Reading a nanobody interface on a DUF951 protein

The surface this nanobody covers combines a loop bearing histidine, proline and cysteine, a neighbouring cysteine-containing turn, and a strand that carries an arginine. It belongs to a DUF951 domain-containing protein from Bacillota. Every structure and every effect on binding described here is computed, not measured.

Target sequence: MYELNQIVRLKKPHPCGGKDWEIVRVGEDIKLRCLTCGRFVNLTRDELKKQARPAGNAEEKKANEESGKKV

Starting nanobody: QVQLQESGGGLVQAGGSLRLSCAASGRSVSDLDIGWFRQAPGTEREFVAAILGSSGSTYYADSVKGRFTISIDKAKNTVYLQMNSLKPEDTAVYYCAAGDPLRTTGYEVYWGQGTQVTVSS

Predicted structure:
Amino acid sequence: MYELNQIVRLKKPHPCGGKDWEIVRVGEDIKLRCLTCGRFVNLTRDELKKQARPAGNAEEKKANEESGKKV
Amino acid sequence: QVQLQESGGGLVQAGGSLRLSCAASGRSVSDLDIGWFRQAPGTEREFVAAILGSSGSTYYADSVKGRFTISIDKAKNTVYLQMNSLKPEDTAVYYCAAGDPLRTTGYEVYWGQGTQVTVSS
């Protein structure tokens, strides 16, 4: 399930070098904004499912900070 | 739809300079976002520099700031990466990549085949 303002990391890099994208519209397609350069892309939900990296959400970052960083 | 060809790689001594070229066909580089990435053996491909075609905005990895400059030659439909003050750690295969900001659906990145840069100490 994708939510507005959720941060996702994509497998394909953006040519600007950015890795993190903010969900800015949730509809039939998902609109994302690159946090580095501000470019927008639109992905189908299937495409986003294929492209998103498993470890790219705020919940993972919070857990790592609370328990200390371990690989 | 977009084809990229890198050139200009080679062997150079530390402190030297090279200029890489990324020649595009199928689309104008002014309508694309063009980036350079590099990959040394046993490492992930890492970002080097980028230029957004419509705005001209440039981005650089911290490791290359002040040494590398990216630019566009619209007449030749080519993006250049000027690499100065080269270090052995700059040794890698350099790839150019293009994204189409006008694409309405999907997300595609077009890659060239790469050009080897080797910096000897």

Numbering runs sequentially along each chain, without an antibody scheme. At the start, binder F37, F47, A50 and W111 cover target loop residues P13 to G17, while binder L52 and Y59 meet target C37. Binder D33 forms a salt bridge with target R39, and Y107 in CDR3 lies among target L10, K12, H14, W21, V41 and L43. Each variant makes substitutions in the incumbent, the best design so far, and is compared with it.

What does S54->Q + Y107->D do to the starting design?

Prediction: The pair is expected to hurt. Binder S54 hydrogen-bonds to target R39, and binder Y107 fills a largely nonpolar site around target L10, W21 and V41. The variant cannot be placed reliably, so its contacts are unknown. A short, charged aspartate is probably a poor stand-in for the ring, though the two substitutions are not tested apart.

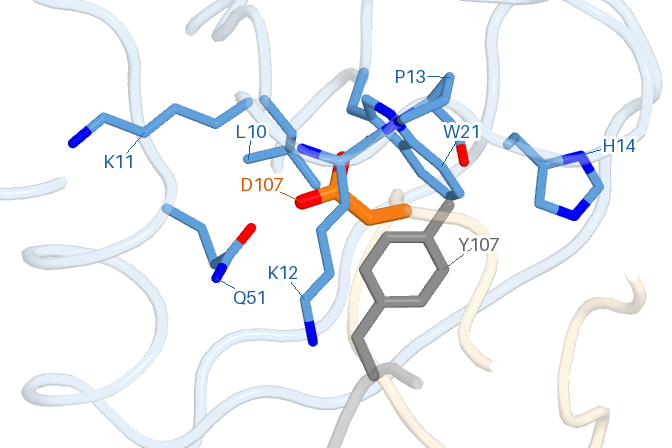
Y107->D laid onto the earlier pose near target L10, K12, H14 and W21, with the old side chain gray, the new one orange and target residues blue. In every panel, a dashed line is a polar contact in that particular model; the description keeps to bonds found in a majority of the models.

How does D33->Y + G35->V + P101->Y + V109->E fare?

Prediction: This set is expected to hurt, and it yields no dependable model of the complex. It removes the salt bridge from binder D33 to target R39 and adds bulk where binder P101 meets that arginine and G35 grazes target P15. It also puts a charge where binder V109 rests on target K12 and P15. Any of these could be responsible.

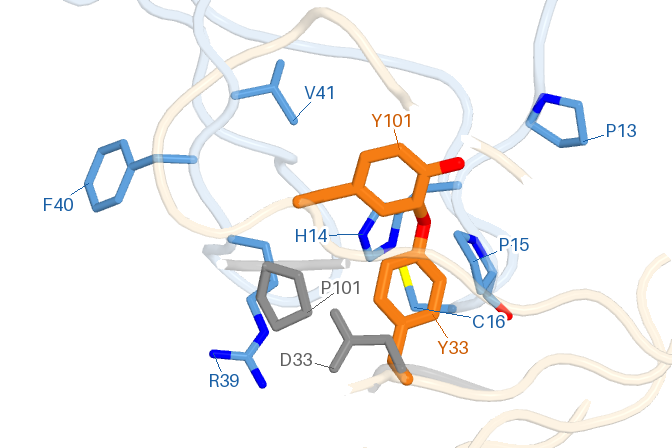
D33->Y and P101->Y laid onto the earlier pose near target H14, P15 and R39.

What follows from S57->R + Y59->L in CDR2?

Prediction: Together they are expected to help. Binder Y59 lies against target T36 and C37, whereas the leucine settles on target C16, a suitably nonpolar partner. Position 57, previously without a steady contact, now brushes target T36 and C37. Target R39 loses its hydrogen bond to binder S54 but gains one to the backbone of binder G53, along with packing from D33. This variant becomes the incumbent.

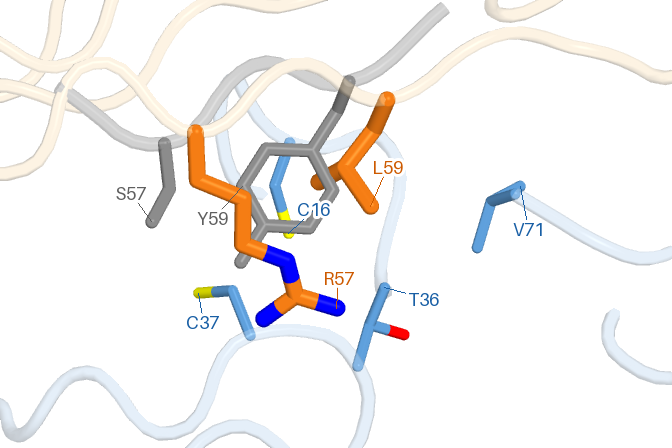
Y59->L and S57->R beside target C16, T36 and C37.

What is the effect of D33->N + L59->S?

Prediction: It is expected to hurt badly. Binder D33 hydrogen-bonds to target H14 and pairs with target R39; asparagine keeps the shape but lacks the charge for a salt bridge. Serine offers target C16 much less nonpolar surface than leucine. With no trustworthy arrangement for the variant, both explanations remain inferences.

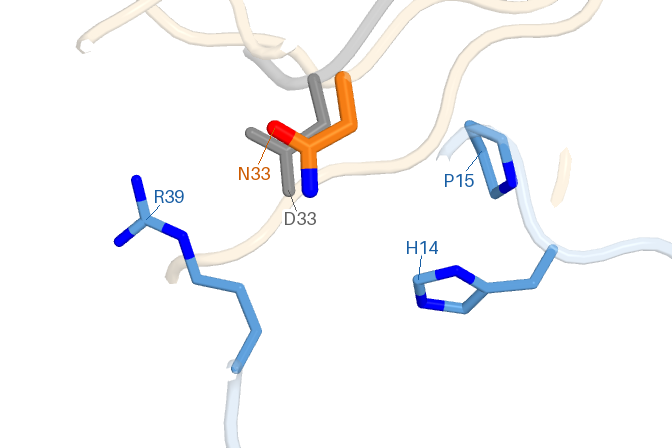
D33->N beside target H14, P15 and R39.

Where does R57->S + L59->M leave the design?

Prediction: Little change is expected, and the incumbent stays. Serine gives up the arginine's faint contact with target T36 and C37, methionine reaches both target C16 and C37, and binder D33 loses its packing against target R39. Since this variant differs from the start only at position 59, replacing that tyrosine seems sufficient for the earlier gain.

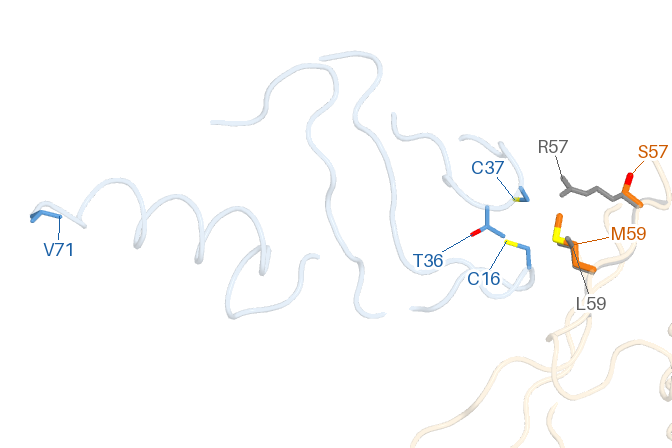
L59->M and R57->S beside target C16, T36 and C37.

How about L59->Y + P101->T?

Prediction: These substitutions are expected to hurt. The starting tyrosine returns in place of the leucine on target C16, and threonine replaces the proline lying against target R39. The binder's position becomes uncertain. Tyrosine at 59 is compatible with the starting pose, so its return alone may not explain this.

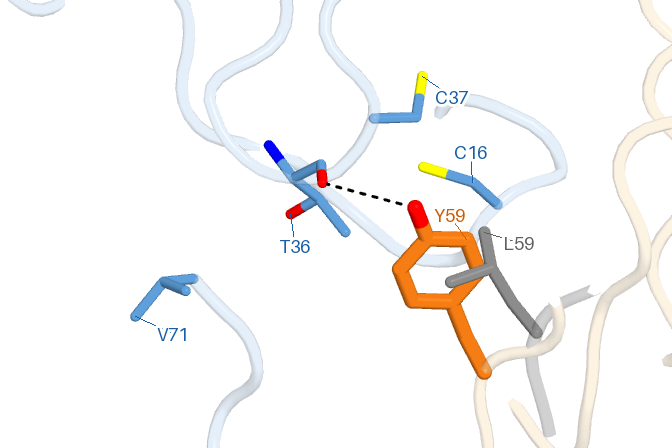
L59->Y beside target C16, T36 and C37.

What happens with L52->Q + L59->I + Y107->H + V109->F?

Prediction: The combination is expected to hurt, and no clear pose emerges. In the incumbent, binder L52, L59 and V109 touch target C37, C16 and P15 respectively, while binder Y107 occupies the site by target W21. Glutamine and histidine make nonpolar contacts more polar, and isoleucine and phenylalanine alter their shape. The blame cannot be divided.

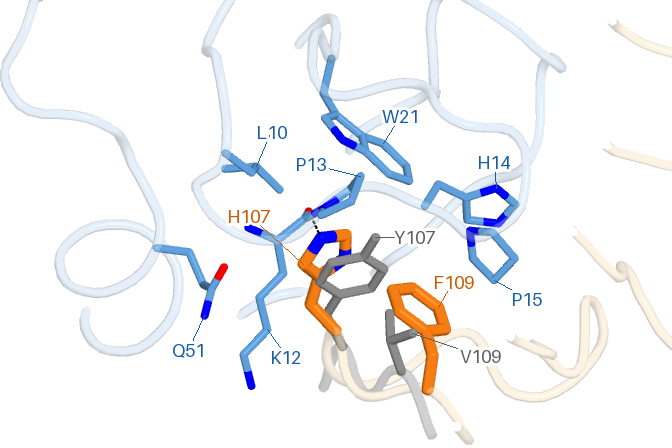
Y107->H and V109->F near target K12, H14, P15 and W21.

What does G99->H + Y107->F do in CDR3?

Prediction: This pair is expected to help greatly. Binder G99 only skims target P15, but histidine lies against target H14 and P15 and hydrogen-bonds to H14. Phenylalanine keeps the tyrosine's packing with target L10, K12, H14, W21 and V41 and its own backbone bond to K12, while giving up the hydroxyl's bonds to the target backbone. Binder A97 gains contact with target P15, and binder L59 loosens from target C16.

Filling a gap beside the loop while keeping an aromatic ring plausibly explains the gain, although neither substitution is isolated. Both pass into the new incumbent.

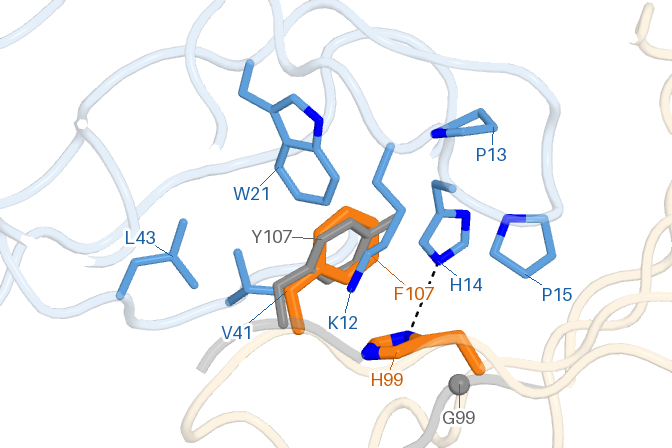
Y107->F and G99->H among target K12, H14, P15, W21 and V41.

How does G53->R + T104->V compare?

Prediction: It is expected to hurt severely. The backbone bond from binder G53 to target R39 gives way to a glancing contact, and binder L52 and A97 lose target C37 and P15. Valine preserves the backbone pairing of position 104 with target N42. Suspicion therefore falls on the bulky arginine, placed beside a like charge.

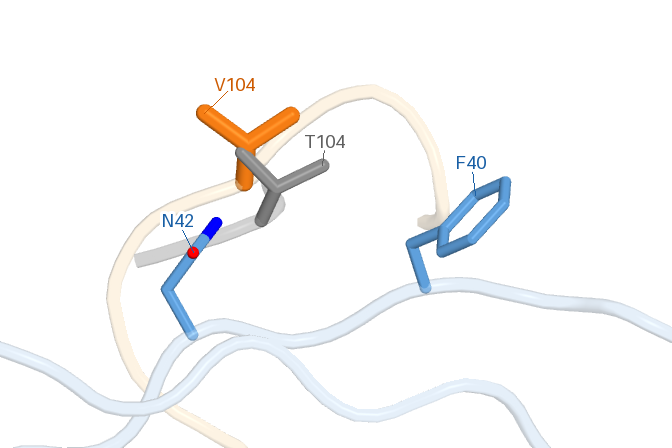
T104->V beside target F40 and N42.

What comes of D33->E + L52->I?

Prediction: The pair is expected to hurt a great deal, with no reliable pose. Glutamate keeps the charge that binder D33 presents to target H14 and R39 but extends its reach. Isoleucine moves the branch point of the side chain touching target C37. Exact geometry may matter at either position or both.

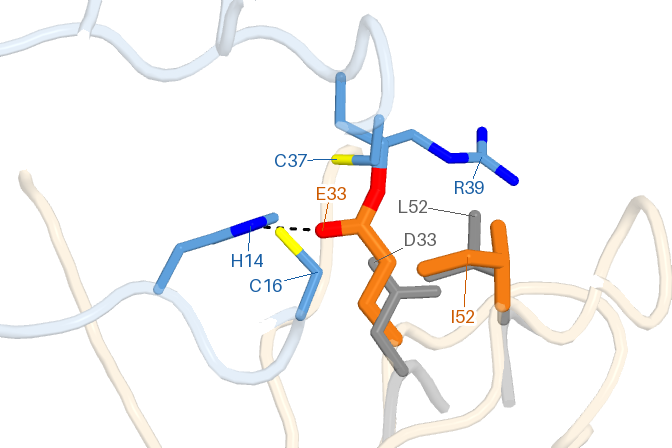
D33->E and L52->I near target H14, C16, C37 and R39.

What is the outcome of G35->D + L59->I?

Prediction: These are expected to hurt heavily. Binder G35 sits just at target P15, and binder L59 now only brushes target C16 and T36. The variant's placement is unresolved, but an aspartate would introduce both bulk and charge next to a nonpolar proline ring. Isoleucine's share is unknown.

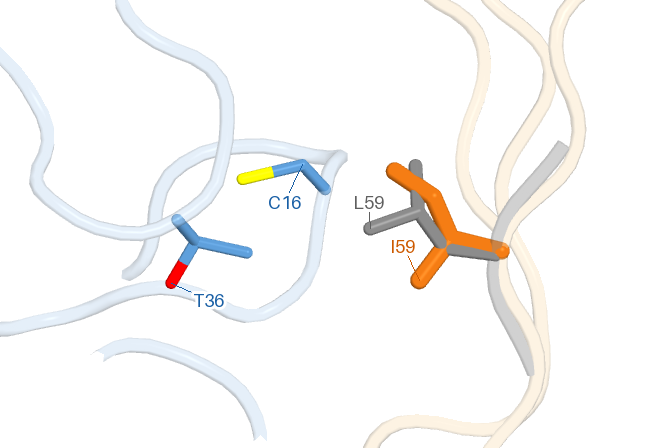
L59->I laid onto the earlier pose beside target C16 and T36.

How does the design respond to G53->D + L59->F + A98->T + T105->N?

Prediction: The set is expected to hurt greatly. Aspartate trades the backbone bond to target R39 for a salt bridge, and phenylalanine covers target C16, T36 and C37. Positions 98 and 105 remain marginal to target P15 and N42. Binder R57 bonds to the backbone of target C37 but comes near the like charge of target R39. Binder D33, F37 and A97 lose packing with target R39, G17 and P15 respectively, so attractive new contacts may come at the cost of the wider fit.

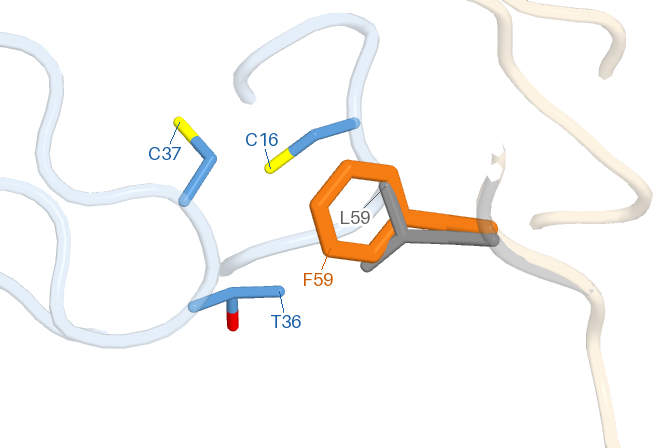
L59->F beside target C16, T36 and C37.

What about G53->Y + P101->Q?

Prediction: This variant is expected to hurt markedly. Glutamine keeps the proline's contact with target R39 and adds a hydrogen bond, but tyrosine loses the glycine's backbone bond and finds no steady partner. Binder F107 gains target P13, while the bonds from binder H99 to target H14 and binder T104 to target N42 disappear. Every side chain tried at 53 accompanies loss of its backbone bond, suggesting that glycine suits the spot.

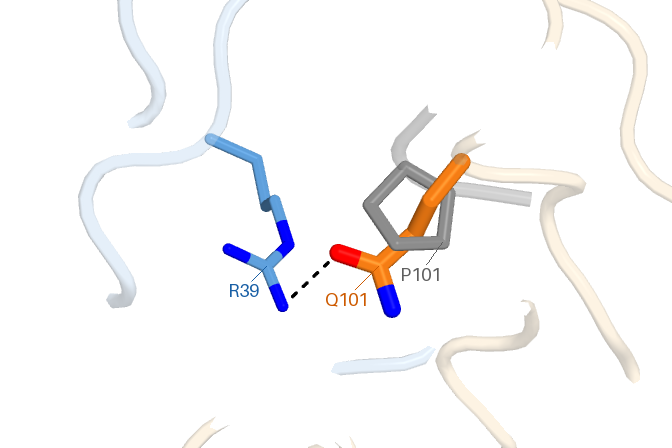
P101->Q beside target R39.

What results from S54->D + L59->Y + R103->I + F107->Y?

Prediction: Together they are expected to hurt badly. Aspartate gives the previously unengaged position 54 a salt bridge with target R39, Y59 covers target C16, T36 and C37, and position 103 still has no steady partner. Y107 regains bonds to the backbone of target P13 and H14 but loses target L10. Meanwhile, the bonds from binder D33 to target H14 and binder G53 to target R39 are lost. Again, an extra acid near R39 accompanies disruption of existing contacts.

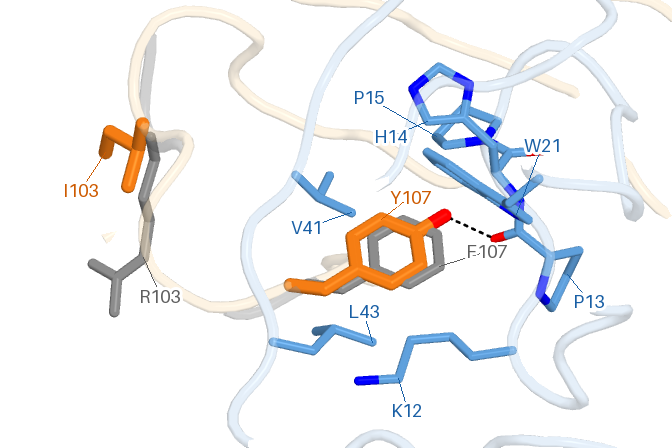
F107->Y and R103->I near target K12, P13, H14, W21 and V41.

What does D33->G + L59->I bring?

Prediction: It is expected to hurt severely, leaving the binder without a well-defined position. Glycine removes the whole side chain that links target H14 and R39. That seems a greater loss than reshaping the light touch of binder L59 on target C16 and T36, although isoleucine there also appears only in unfavourable variants.

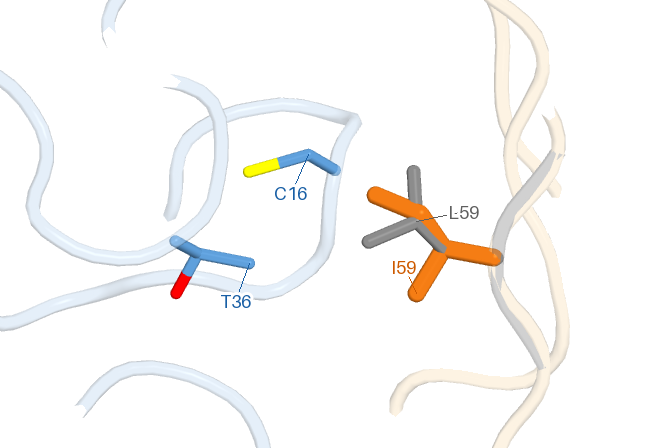
L59->I laid onto the earlier pose next to target C16 and T36.

How does S54->G + P101->A + R103->P + T105->R fare?

Prediction: The set is expected to help. Position 54 still makes no steady contact. Alanine exchanges the proline's packing on target R39 for a backbone hydrogen bond to it. P103 rests against target F40, where the arginine had no lasting partner, and R105 skims target D29 as well as N42. Binder T104 adds backbone pairing with target F40, though binder H99 loses its hydrogen bond to target H14.

Removing one proline and adding another may shape CDR3 to follow the target strand, but no single substitution can claim the gain. All are carried into the incumbent.

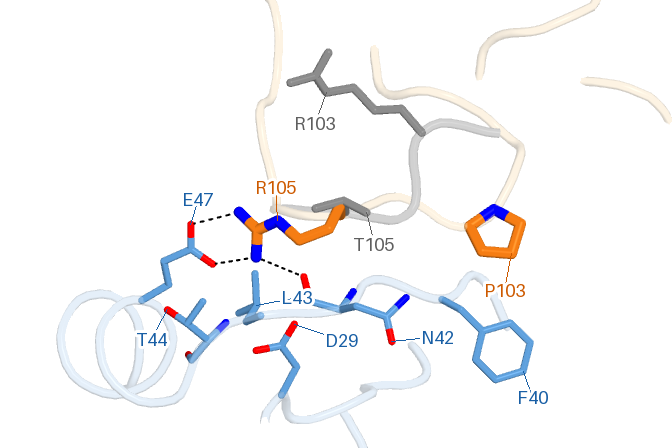
T105->R and R103->P near target D29, F40 and N42.

What is the effect of I34->R + E108->D?

Prediction: These are expected to hurt greatly, and no credible pose results. Binder I34 and E108 only graze target P15 and K12, so the contacts explain little. Position 34 usually points into a nanobody's core, where an arginine could disturb the fold.

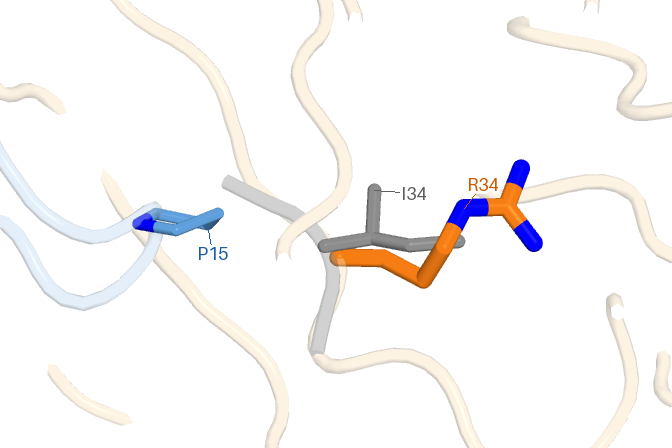
I34->R laid onto the earlier pose beside target P15.

The best design overall carries S54->G + S57->R + Y59->L + G99->H + P101->A + R103->P + T105->R + Y107->F. It is predicted to bind far better than the start, and its interface is modelled with confidence.

Final sequence: QVQLQESGGGLVQAGGSLRLSCAASGRSVSDLDIGWFRQAPGTEREFVAAILGGSGRTLYADSVKGRFTISIDKAKNTVYLQMNSLKPEDTAVYYCAAHDALPTRGFEVYWGQGTQVTVSS

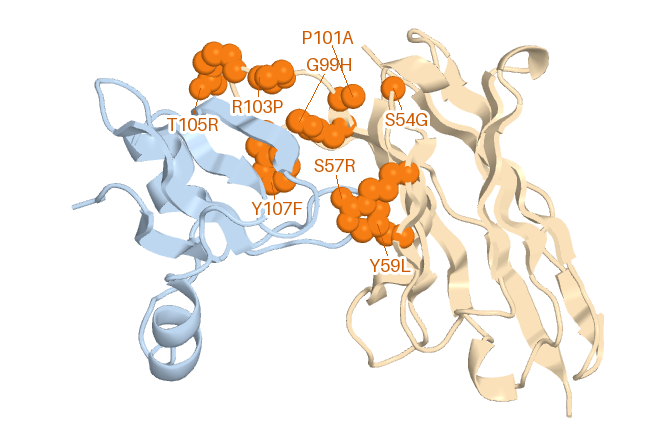
The whole final complex, with the target pale blue, the binder pale orange and side chains that differ from the start as orange spheres.

The predictions favor close, mostly nonpolar cover for target P13 to G17 and C37, supplied by binder F37, F47, A50, L52, H99 and V109. They favor aspartate at binder 33 to link target H14 and R39, glycine at 53 for its backbone bond to R39, and an aromatic ring at 107 against target L10, K12, H14 and W21, with phenylalanine in the best design. Leucine or methionine suits binder 59. Along target R39 to N42, they favor backbone hydrogen bonds from binder A101, T104 and G106, with P103 against target F40.

The changes to avoid, judged mostly from combined substitutions, are replacing binder D33, adding side chains at 35 or 53, putting a charge at 34, and making 107 small or polar. Extra acids near target R39 also accompany poorer predictions, even when they form salt bridges.